The binder covers a surface of TrmO, a tRNA methyltransferase from Chloroflexota, that consists mostly of loops. Charged side chains mix there with prolines, an exposed methionine and aromatic rings. The binder, an 89-residue miniprotein, meets it with two loops and the neighbouring helices. All structures and binding outcomes here are computed, and none is measured in an assay.

Target: MEPLATLEVEPIGWVRNDISDSQGVTWEEIESQVVIEERFSEALEGLEEFSHIIVLFWLHRKKEGPSPLKIRPEMREDMPLVGVLATRAPVRPNPIGLTVVELLERQGNTLRVRGLDAYDGTPVLDIKPYLPQGNLIEKARIAPWVKRLWESL

Starting binder: GALEQLREFVFEQPPVSPEGEMEALARQVAEAIVDRPDAEEAADEAARILVEALEESWPEYSKSRRGNRLERLERNLARILRRLLEELR

The two are predicted to dock like this:
Amino acid sequence: MEPLATLEVEPIGWVRNDISDSQGVTWEEIESQVVIEERFSEALEGLEEFSHIIVLFWLHRKKEGPSPLKIRPEMREDMPLVGVLATRAPVRPNPIGLTVVELLERQGNTLRVRGLDAYDGTPVLDIKPYLPQGNLIEKARIAPWVKRLWESL
Amino acid sequence: GALEQLREFVFEQPPVSPEGEMEALARQVAEAIVDRPDAEEAADEAARILVEALEESWPEYSKSRRGNRLERLERNLARILRRLLEELR
């Protein structure tokens, strides 16, 4: 069987925050720097006019191993076995993280943000401004198991 | 001791995916401890061992914006192990 064509992406920058494990971390409160490579710094002009941005990053800290296509969320017996793409779990074919963060400041190619749940050294793949139009869906239907999960977290 | 042997067994396995193949590994663990007189306490220790192995293989999995995912997983694994023990008896 011939594999699908591969795509190559390169990081545009890196996360800096001195955090290497999640013990005791409240990610909503964490301030991080997203340091964009100098060659892309002009692409950031105007970004500071937005209070929030979307950061796409690579969950690079995992060992090689099988990637299941279905999981049972949180391994709870009252959770269904669902496809990984119907979850937000990092266990997925391409472990791309996506987080909306507060943009606190831009100084050149360095962005200071709050709420980025990424370890120090995490590769950043892309940045987009957060736009309520197109991103905010006030009456979205979600799977019932998600509601059960949130009520018990 | 027996729990150290269990730890060695778990850490000798190929890395399992979070929430995916962990259930199968949990069944193997339950089969290993079911005949112990302290099986309930052993289930709690086994759950902790499984979560430790998971964290070593998948550090990104522990991140969560809502509480401590590893603590929740440990609790849920212990519950699963106890249910499996009941099934095996």
């Amino acid at each position: 069987m011939e594999p699908l064509a591969t795509l190559e992406v390169e990081p545009i920058g890196w996360v800096r925050n001195d955090i290497s494990d999640s013990q005791g971390v409240t990610w909503e409160e964490i301030e991080s720097q997203v340091v964009i490579e100098e060659r892309f710094s002009e692409a950031l002009e105007g970004l500071e006019e937005f209070s929030h941005i979307i950061v796409l990053f690579w969950l690079h800290r995992k060992k090689e191993g099988p990637s299941p296509l279905k999981i049972r969320p949180e391994m709870r017996e009252d959770m269904p076995l669902v496809g990984v793409l119907a979850t937000r779990a990092p266990v997925r074919p391409n472990p791309i993280g996506l987080t909306v963060v507060e943009l606190l400041e831009r100084q050149g190619n360095t962005l200071r943000v709050r709420g980025l749940d990424a370890y120090d050294g995490t590769p950043v793949l892309d940045i987009k401004p957060y736009l309520p139009q197109g991103n905010l869906i006030e009456k979205a239907r979600i799977a019932p198991w998600v509601k059960r999960l949130w009520e018990s977290l | 001791g027996a729990l150290e042997q269990l730890r060695e067994f778990v850490f000798e396995q190929p890395p399992v995916s979070p929430e995916g193949e962990m259930e199968a590994l949990a069944r193997q663990v339950a089969e290993a401890i079911v005949d112990r007189p302290d099986a309930e306490e052993a289930a709690d220790e086994a759950a902790r061992i499984l979560v430790e192995a998971l964290e070593e293989s998948w550090p990104e999995y522990s991140k969560s914006r809502r509480g401590n995912r590893l603590e929740r997983l440990e609790r849920n694994l212990a519950r699963i192990l106890r249910r499996l023990l009941e099934e095996l008896r």

Each variant is built on the parent, the best design so far, and compared with it. Changes always refer to the binder.

## Variant 1

The changes are p.Lys63Gly and p.Arg72Gln. Binder Lys63, in a loop, lies against target Trp27, Asp117 and Tyr119 and hydrogen-bonds to the Asp117 backbone. Helical binder Arg72 forms a salt bridge with target Glu74 and touches Leu153.

The pair is predicted to leave the binder holding the target far less tightly. No reliable pose emerges. Glycine may loosen the loop, and glutamine cannot form the salt bridge, but the effects are not separable.

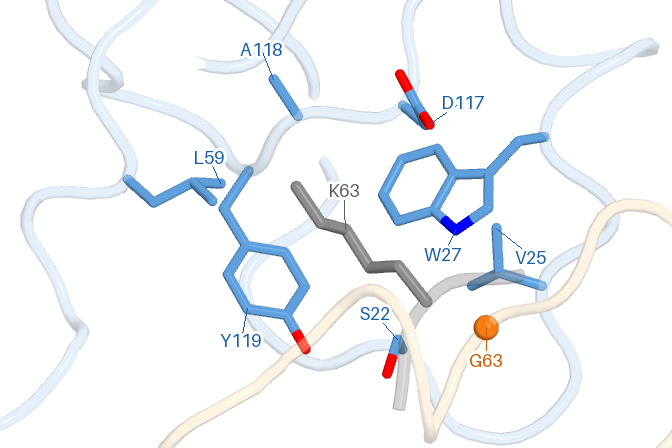
Position 63 in p.Lys63Gly near target Trp27, Asp117 and Tyr119, with the old side chain gray, the new orange and target residues blue. The close-ups each come from a single predicted structure, whose polar contacts are dashed; some don't hold up in repeat predictions, and the text doesn't count them.

## Variant 2

Here p.Glu19Asp joins p.Ser62Asn, both in loops. Binder Glu19 touches target Ile71 and Pro73 to Met75, bonding to the backbone of Glu74 while sitting near its negative charge. Binder Ser62 hydrogen-bonds to target Ser22 and Tyr119.

Should the binder carry both, its predicted affinity rises sharply. Asp19 rests on target Pro68 and Ile71, Asn62 keeps a bond to Ser22, and binder residues 13 to 15 gain contacts with target Lys63 and Pro66. The shorter acid may relieve repulsion from Glu74, though neither change is isolated. This becomes the parent.

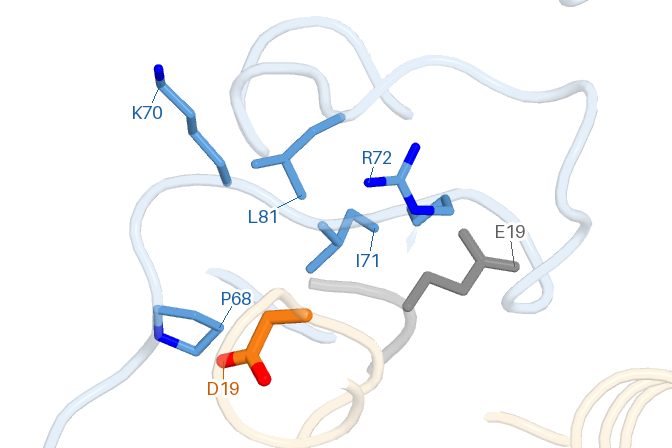
The p.Glu19Asp change near target Pro68 and Ile71, with the old binder laid onto the new pose.

## Variant 3

This variant combines p.Pro18His and p.Asn76Leu. Binder Pro18 nestles against target Ile71, Met75 and Val91, with a backbone bond to target Arg72. Helical binder Asn76 hydrogen-bonds to the target Glu74 backbone and touches target Arg76.

With these changes, modelled binding comes out much weaker than the parent's, and the binder's placement is uncertain. Histidine may fit the nonpolar patch poorly, and leucine's side chain cannot hydrogen-bond.

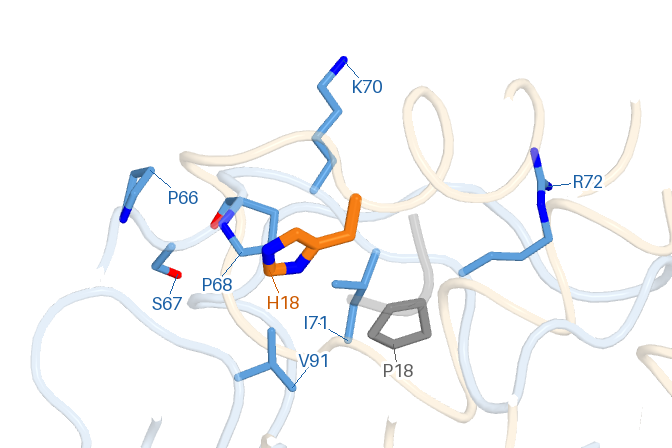
The p.Pro18His variant laid onto the parent's pose, near target Ile71, Arg72 and Val91.

## Variant 4

The loop changes are p.Asp19Ser and p.Tyr61Ser. Binder Asp19 touches target Pro68 and Ile71, while binder Tyr61 covers target Pro90 and Val91.

Judged against the parent, the pair greatly diminishes predicted binding. The complex has no dependable arrangement. Removing an aromatic ring from a nonpolar patch is a plausible cause, as is losing the aspartate.

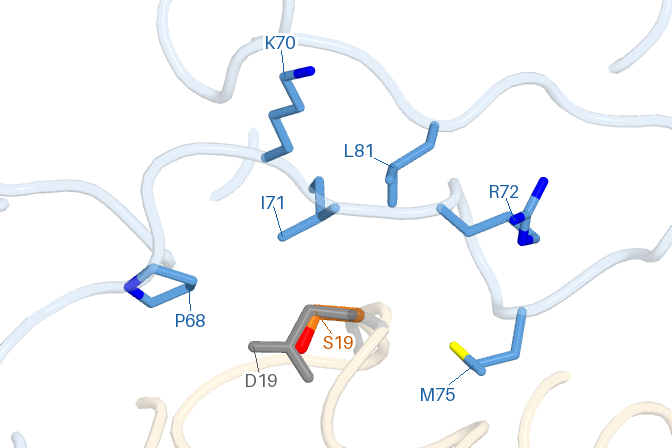
The p.Asp19Ser variant laid onto the parent's pose, near target Pro68 and Ile71.

## Variant 5

Two loop prolines are replaced, by p.Pro15Phe and p.Pro18Leu. Binder Pro15 lies along target Lys63, Glu64 and Gly65, and Pro18 sits against target Ile71, Met75 and Val91.

The predicted result is a binder that holds on far less tightly. Phe15 finds no stable contact, Leu18 loses Val91, and binder Gln13 and Pro14 let go of the target. The prolines probably hold this loop in shape, which larger hydrophobic residues cannot do.

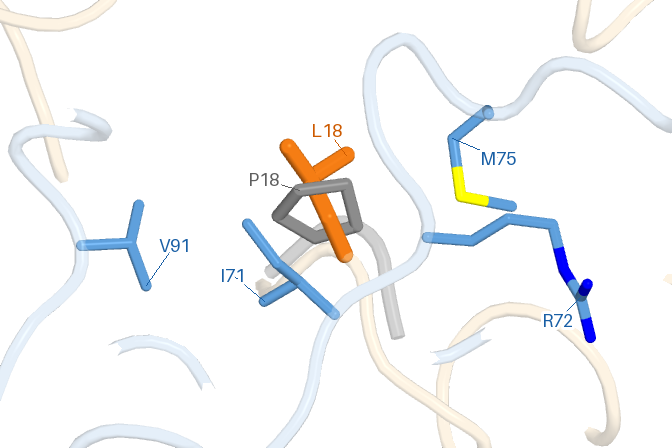
The p.Pro18Leu change beside target Ile71, Arg72, Met75 and Val91.

## Variant 6

Next come p.Ser17Met and p.Gly20Phe. Binder Ser17, in a loop, touches target Pro68, and helical Gly20 only grazes target Leu81.

Should the binder carry these, its affinity is expected to fall steeply. No convincing pose is found. Both replacements are much bulkier, so crowding is possible, though there are no contacts to confirm it.

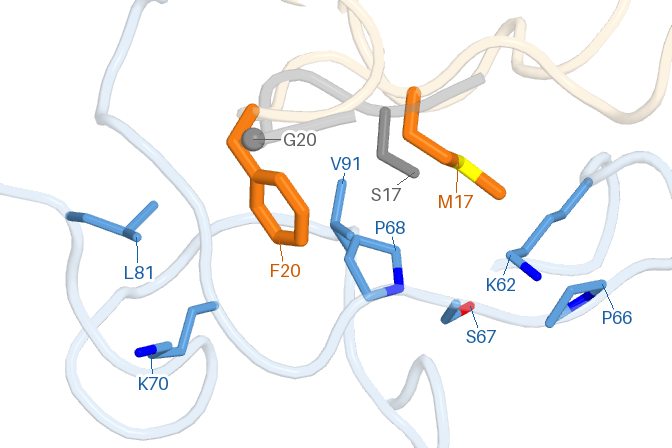
The p.Ser17Met and p.Gly20Phe changes with target Pro68 and Leu81.

## Variant 7

The changes p.Ser64Pro and p.Arg66Gln share a loop. Binder Ser64 brushes target Trp27, while Arg66 hydrogen-bonds to the target Trp150 backbone and leans on Leu153.

With this pair, computed binding comes out weaker than the parent's. Pro64 still brushes Trp27, but Gln66 loses the hydrogen bond and hardly reaches Leu153. Glutamine may be too short, although proline could also strain the loop.

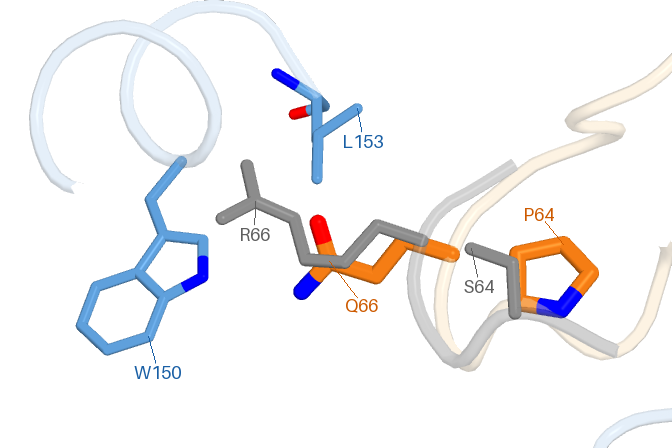
The p.Arg66Gln and p.Ser64Pro changes with target Trp150 and Leu153.

## Variant 8

This variant pairs p.Lys63Ala with p.Leu73Thr. Binder Lys63 contacts target Trp27, Asp117 and Tyr119, and helical Leu73 lies on target Glu74 and Met75.

Judged against the parent, the pair improves predicted binding. Ala63 gives up Asp117 but keeps both aromatic rings, and Thr73 retains leucine's partners. Binder Arg66 gains a salt bridge to target Glu74 and a bond to the Leu149 backbone, while binder Arg69 loses its own bridge to Glu74. The smaller, more polar threonine may suit this charged neighbourhood. This becomes the parent.

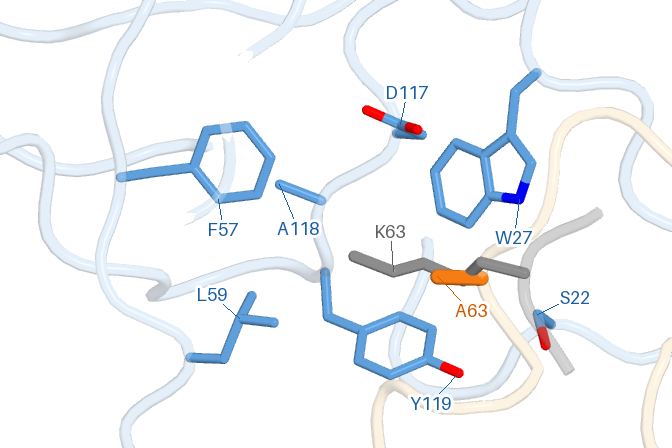
The p.Lys63Ala change beside target Trp27, Asp117 and Tyr119.

## Variant 9

The changes are p.Trp58Asp and p.Glu60Gln, both in a loop. Binder Trp58 spans target Lys62, Ser67, Pro90 and Val91, and Glu60 lies against target Leu59, Arg61 and Tyr119.

Together they are predicted to loosen binding greatly. Asp58 scarcely meets Pro90 and Val91, whereas Gln60 remains in contact, trading Arg61 for Pro90. Exchanging a broad ring for a small charge beside nonpolar residues is the likelier cause.

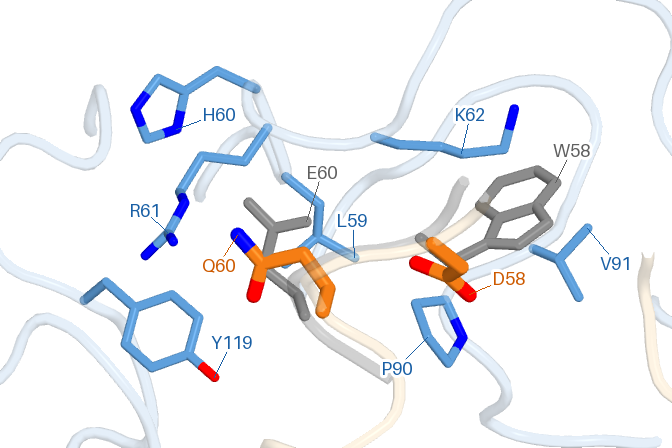
The p.Glu60Gln and p.Trp58Asp changes with target Leu59, Arg61, Pro90, Val91 and Tyr119.

## Variant 10

Two arginines on one helix change, through p.Arg72Tyr and p.Arg83Lys. Binder Arg72 forms a salt bridge with target Glu74, and Arg83 forms one with target Glu77.

Should the binder carry both, its modelled affinity drops sharply, and its position becomes unclear. Lysine preserves the charge and tyrosine does not, so suspicion falls more on position 72.

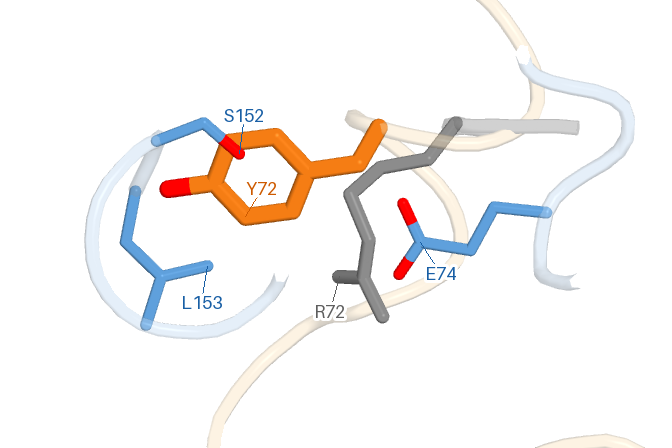
The p.Arg72Tyr change near target Glu74, Ser152 and Leu153.

## Variant 11

Here p.Asn68Asp accompanies p.Arg72Glu. Binder Asn68, in a loop, has no consistent target contact, while binder Arg72 pairs with target Glu74.

With these changes, predicted binding comes out far weaker than the parent's. Asp68 stays out of contact, and Glu72 puts a negative charge beside Glu74. Binder Arg66 also loses its bond to target Leu149. Repulsion is a likely contributor, and every replacement of binder Arg72 so far removes its positive charge.

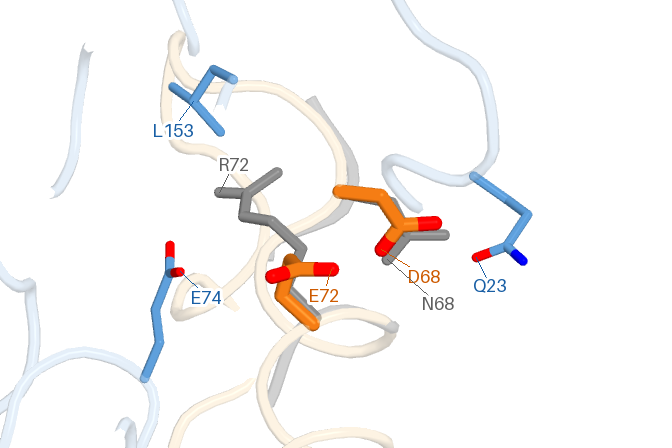
The p.Arg72Glu and p.Asn68Asp changes with target Gln23, Glu74 and Leu153.

## Variant 12

The pair is p.Ser57Asp and p.Glu60Trp. Binder Ser57, at a helix end, bonds backbone to backbone with target Lys63. Binder Glu60 touches target Leu59, Arg61 and Tyr119.

Judged against the parent, predicted binding is greatly diminished. Asp57 gains a salt bridge to target Lys63 and Trp60 adds Pro90, but binder residues 57 and 13 both lose their backbone bonds to that lysine. The new contacts apparently cannot make up for this.

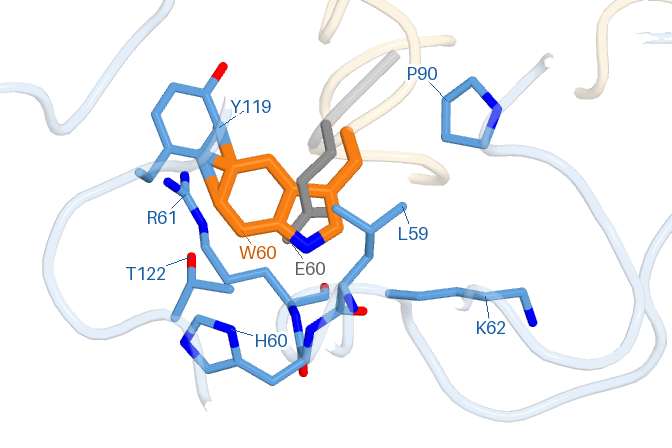
The p.Glu60Trp change among target Leu59, Arg61, Pro90 and Tyr119.

## Variant 13

The loop changes are p.Pro14Val and p.Arg66Lys. Binder Pro14 rests on target Pro66. Binder Arg66 bridges to target Glu74, bonds to the Leu149 backbone and touches Trp150.

These are expected to leave the binder attached far less tightly. Val14 only skims target Lys63, and binder Gln13 and Pro15 lose contacts. Lys66 lies on target Trp150 and Leu153 without either polar bond. Charge alone may not replace arginine's branched, hydrogen-bonding tip, though the lost proline could matter equally.

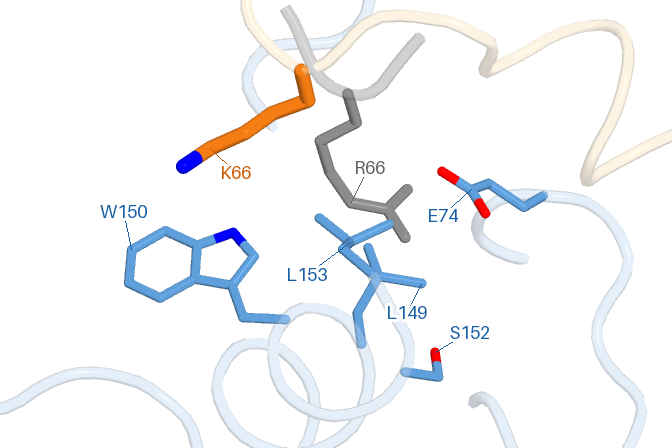
The p.Arg66Lys change near target Glu74, Leu149, Trp150 and Leu153.

## Variant 14

The changes p.Asn62Ser and p.Ala63Lys restore two starting residues. Binder Asn62 hydrogen-bonds to target Ser22, and Ala63 touches target Trp27 and Tyr119.

Should the binder carry both, its predicted affinity holds about steady. Ser62 keeps the bond to Ser22, and Lys63 regains target Asp117. Unless the two effects cancel, this suggests that the earlier gains owe more to Asp19 and Thr73. The parent is retained.

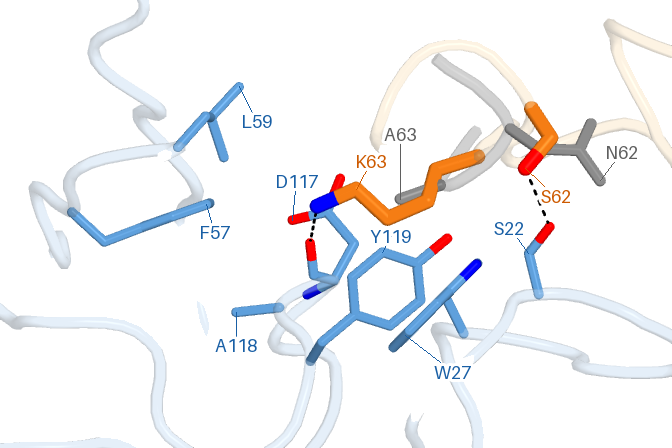
The p.Ala63Lys and p.Asn62Ser changes with target Ser22, Trp27, Asp117 and Tyr119.

## Variant 15

This variant combines p.Pro15Ala and p.Asn76Leu. Binder Pro15 lines target residues 63 to 65. Binder Asn76 bonds to the target Glu74 backbone and touches target Met75 and Arg76.

With this pair, computed binding comes out much weaker than the parent's, without a trustworthy pose. Both positions also figure in earlier losses, so a looser loop and a missing hydrogen bond each remain plausible.

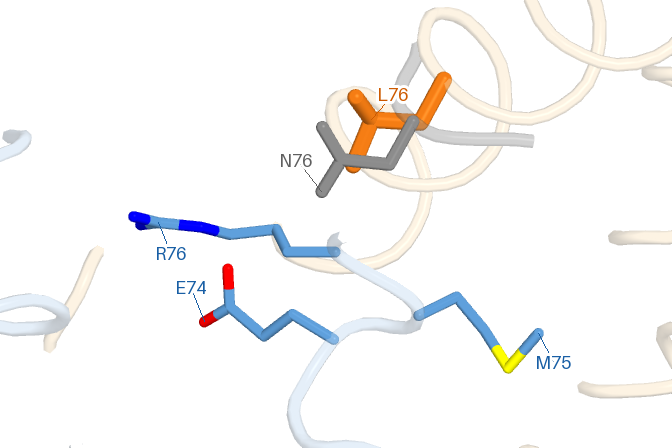
The p.Asn76Leu change beside target Glu74, Met75 and Arg76.

## What the target wants

The best design is variant 8, carrying p.Glu19Asp, p.Ser62Asn, p.Lys63Ala and p.Leu73Thr. Its modelled interface is confident, and it is predicted to bind far better than the start.

Final binder: GALEQLREFVFEQPPVSPDGEMEALARQVAEAIVDRPDAEEAADEAARILVEALEESWPEYNASRRGNRLERTERNLARILRRLLEELR

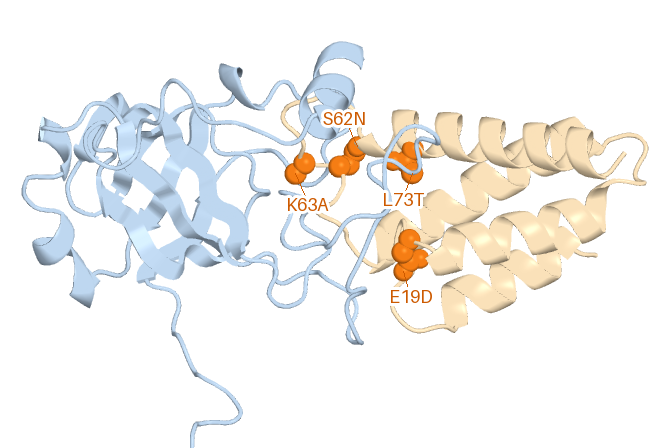
The whole final complex, with the target pale blue, the binder pale orange and side chains differing from the start as orange spheres.

Because changes come in pairs, each position's role is an inference. Around target Glu74, the predictions favor binder arginines at 66 and 72, a hydrogen-bonding asparagine at 76 and probably threonine at 73, with the shorter acid, aspartate, at 19. They favor prolines at binder positions 14, 15 and 18, and aromatic rings at 58 and 61 over target Pro90 and Val91. Binder positions 62 and 63 look more tolerant, accepting asparagine with alanine or serine with lysine.

The predictions disfavor negative charge close to target Glu74, added bulk at binder positions 17 and 20, and changes that cost the backbone bonds to target Lys63, even when they bring a new salt bridge.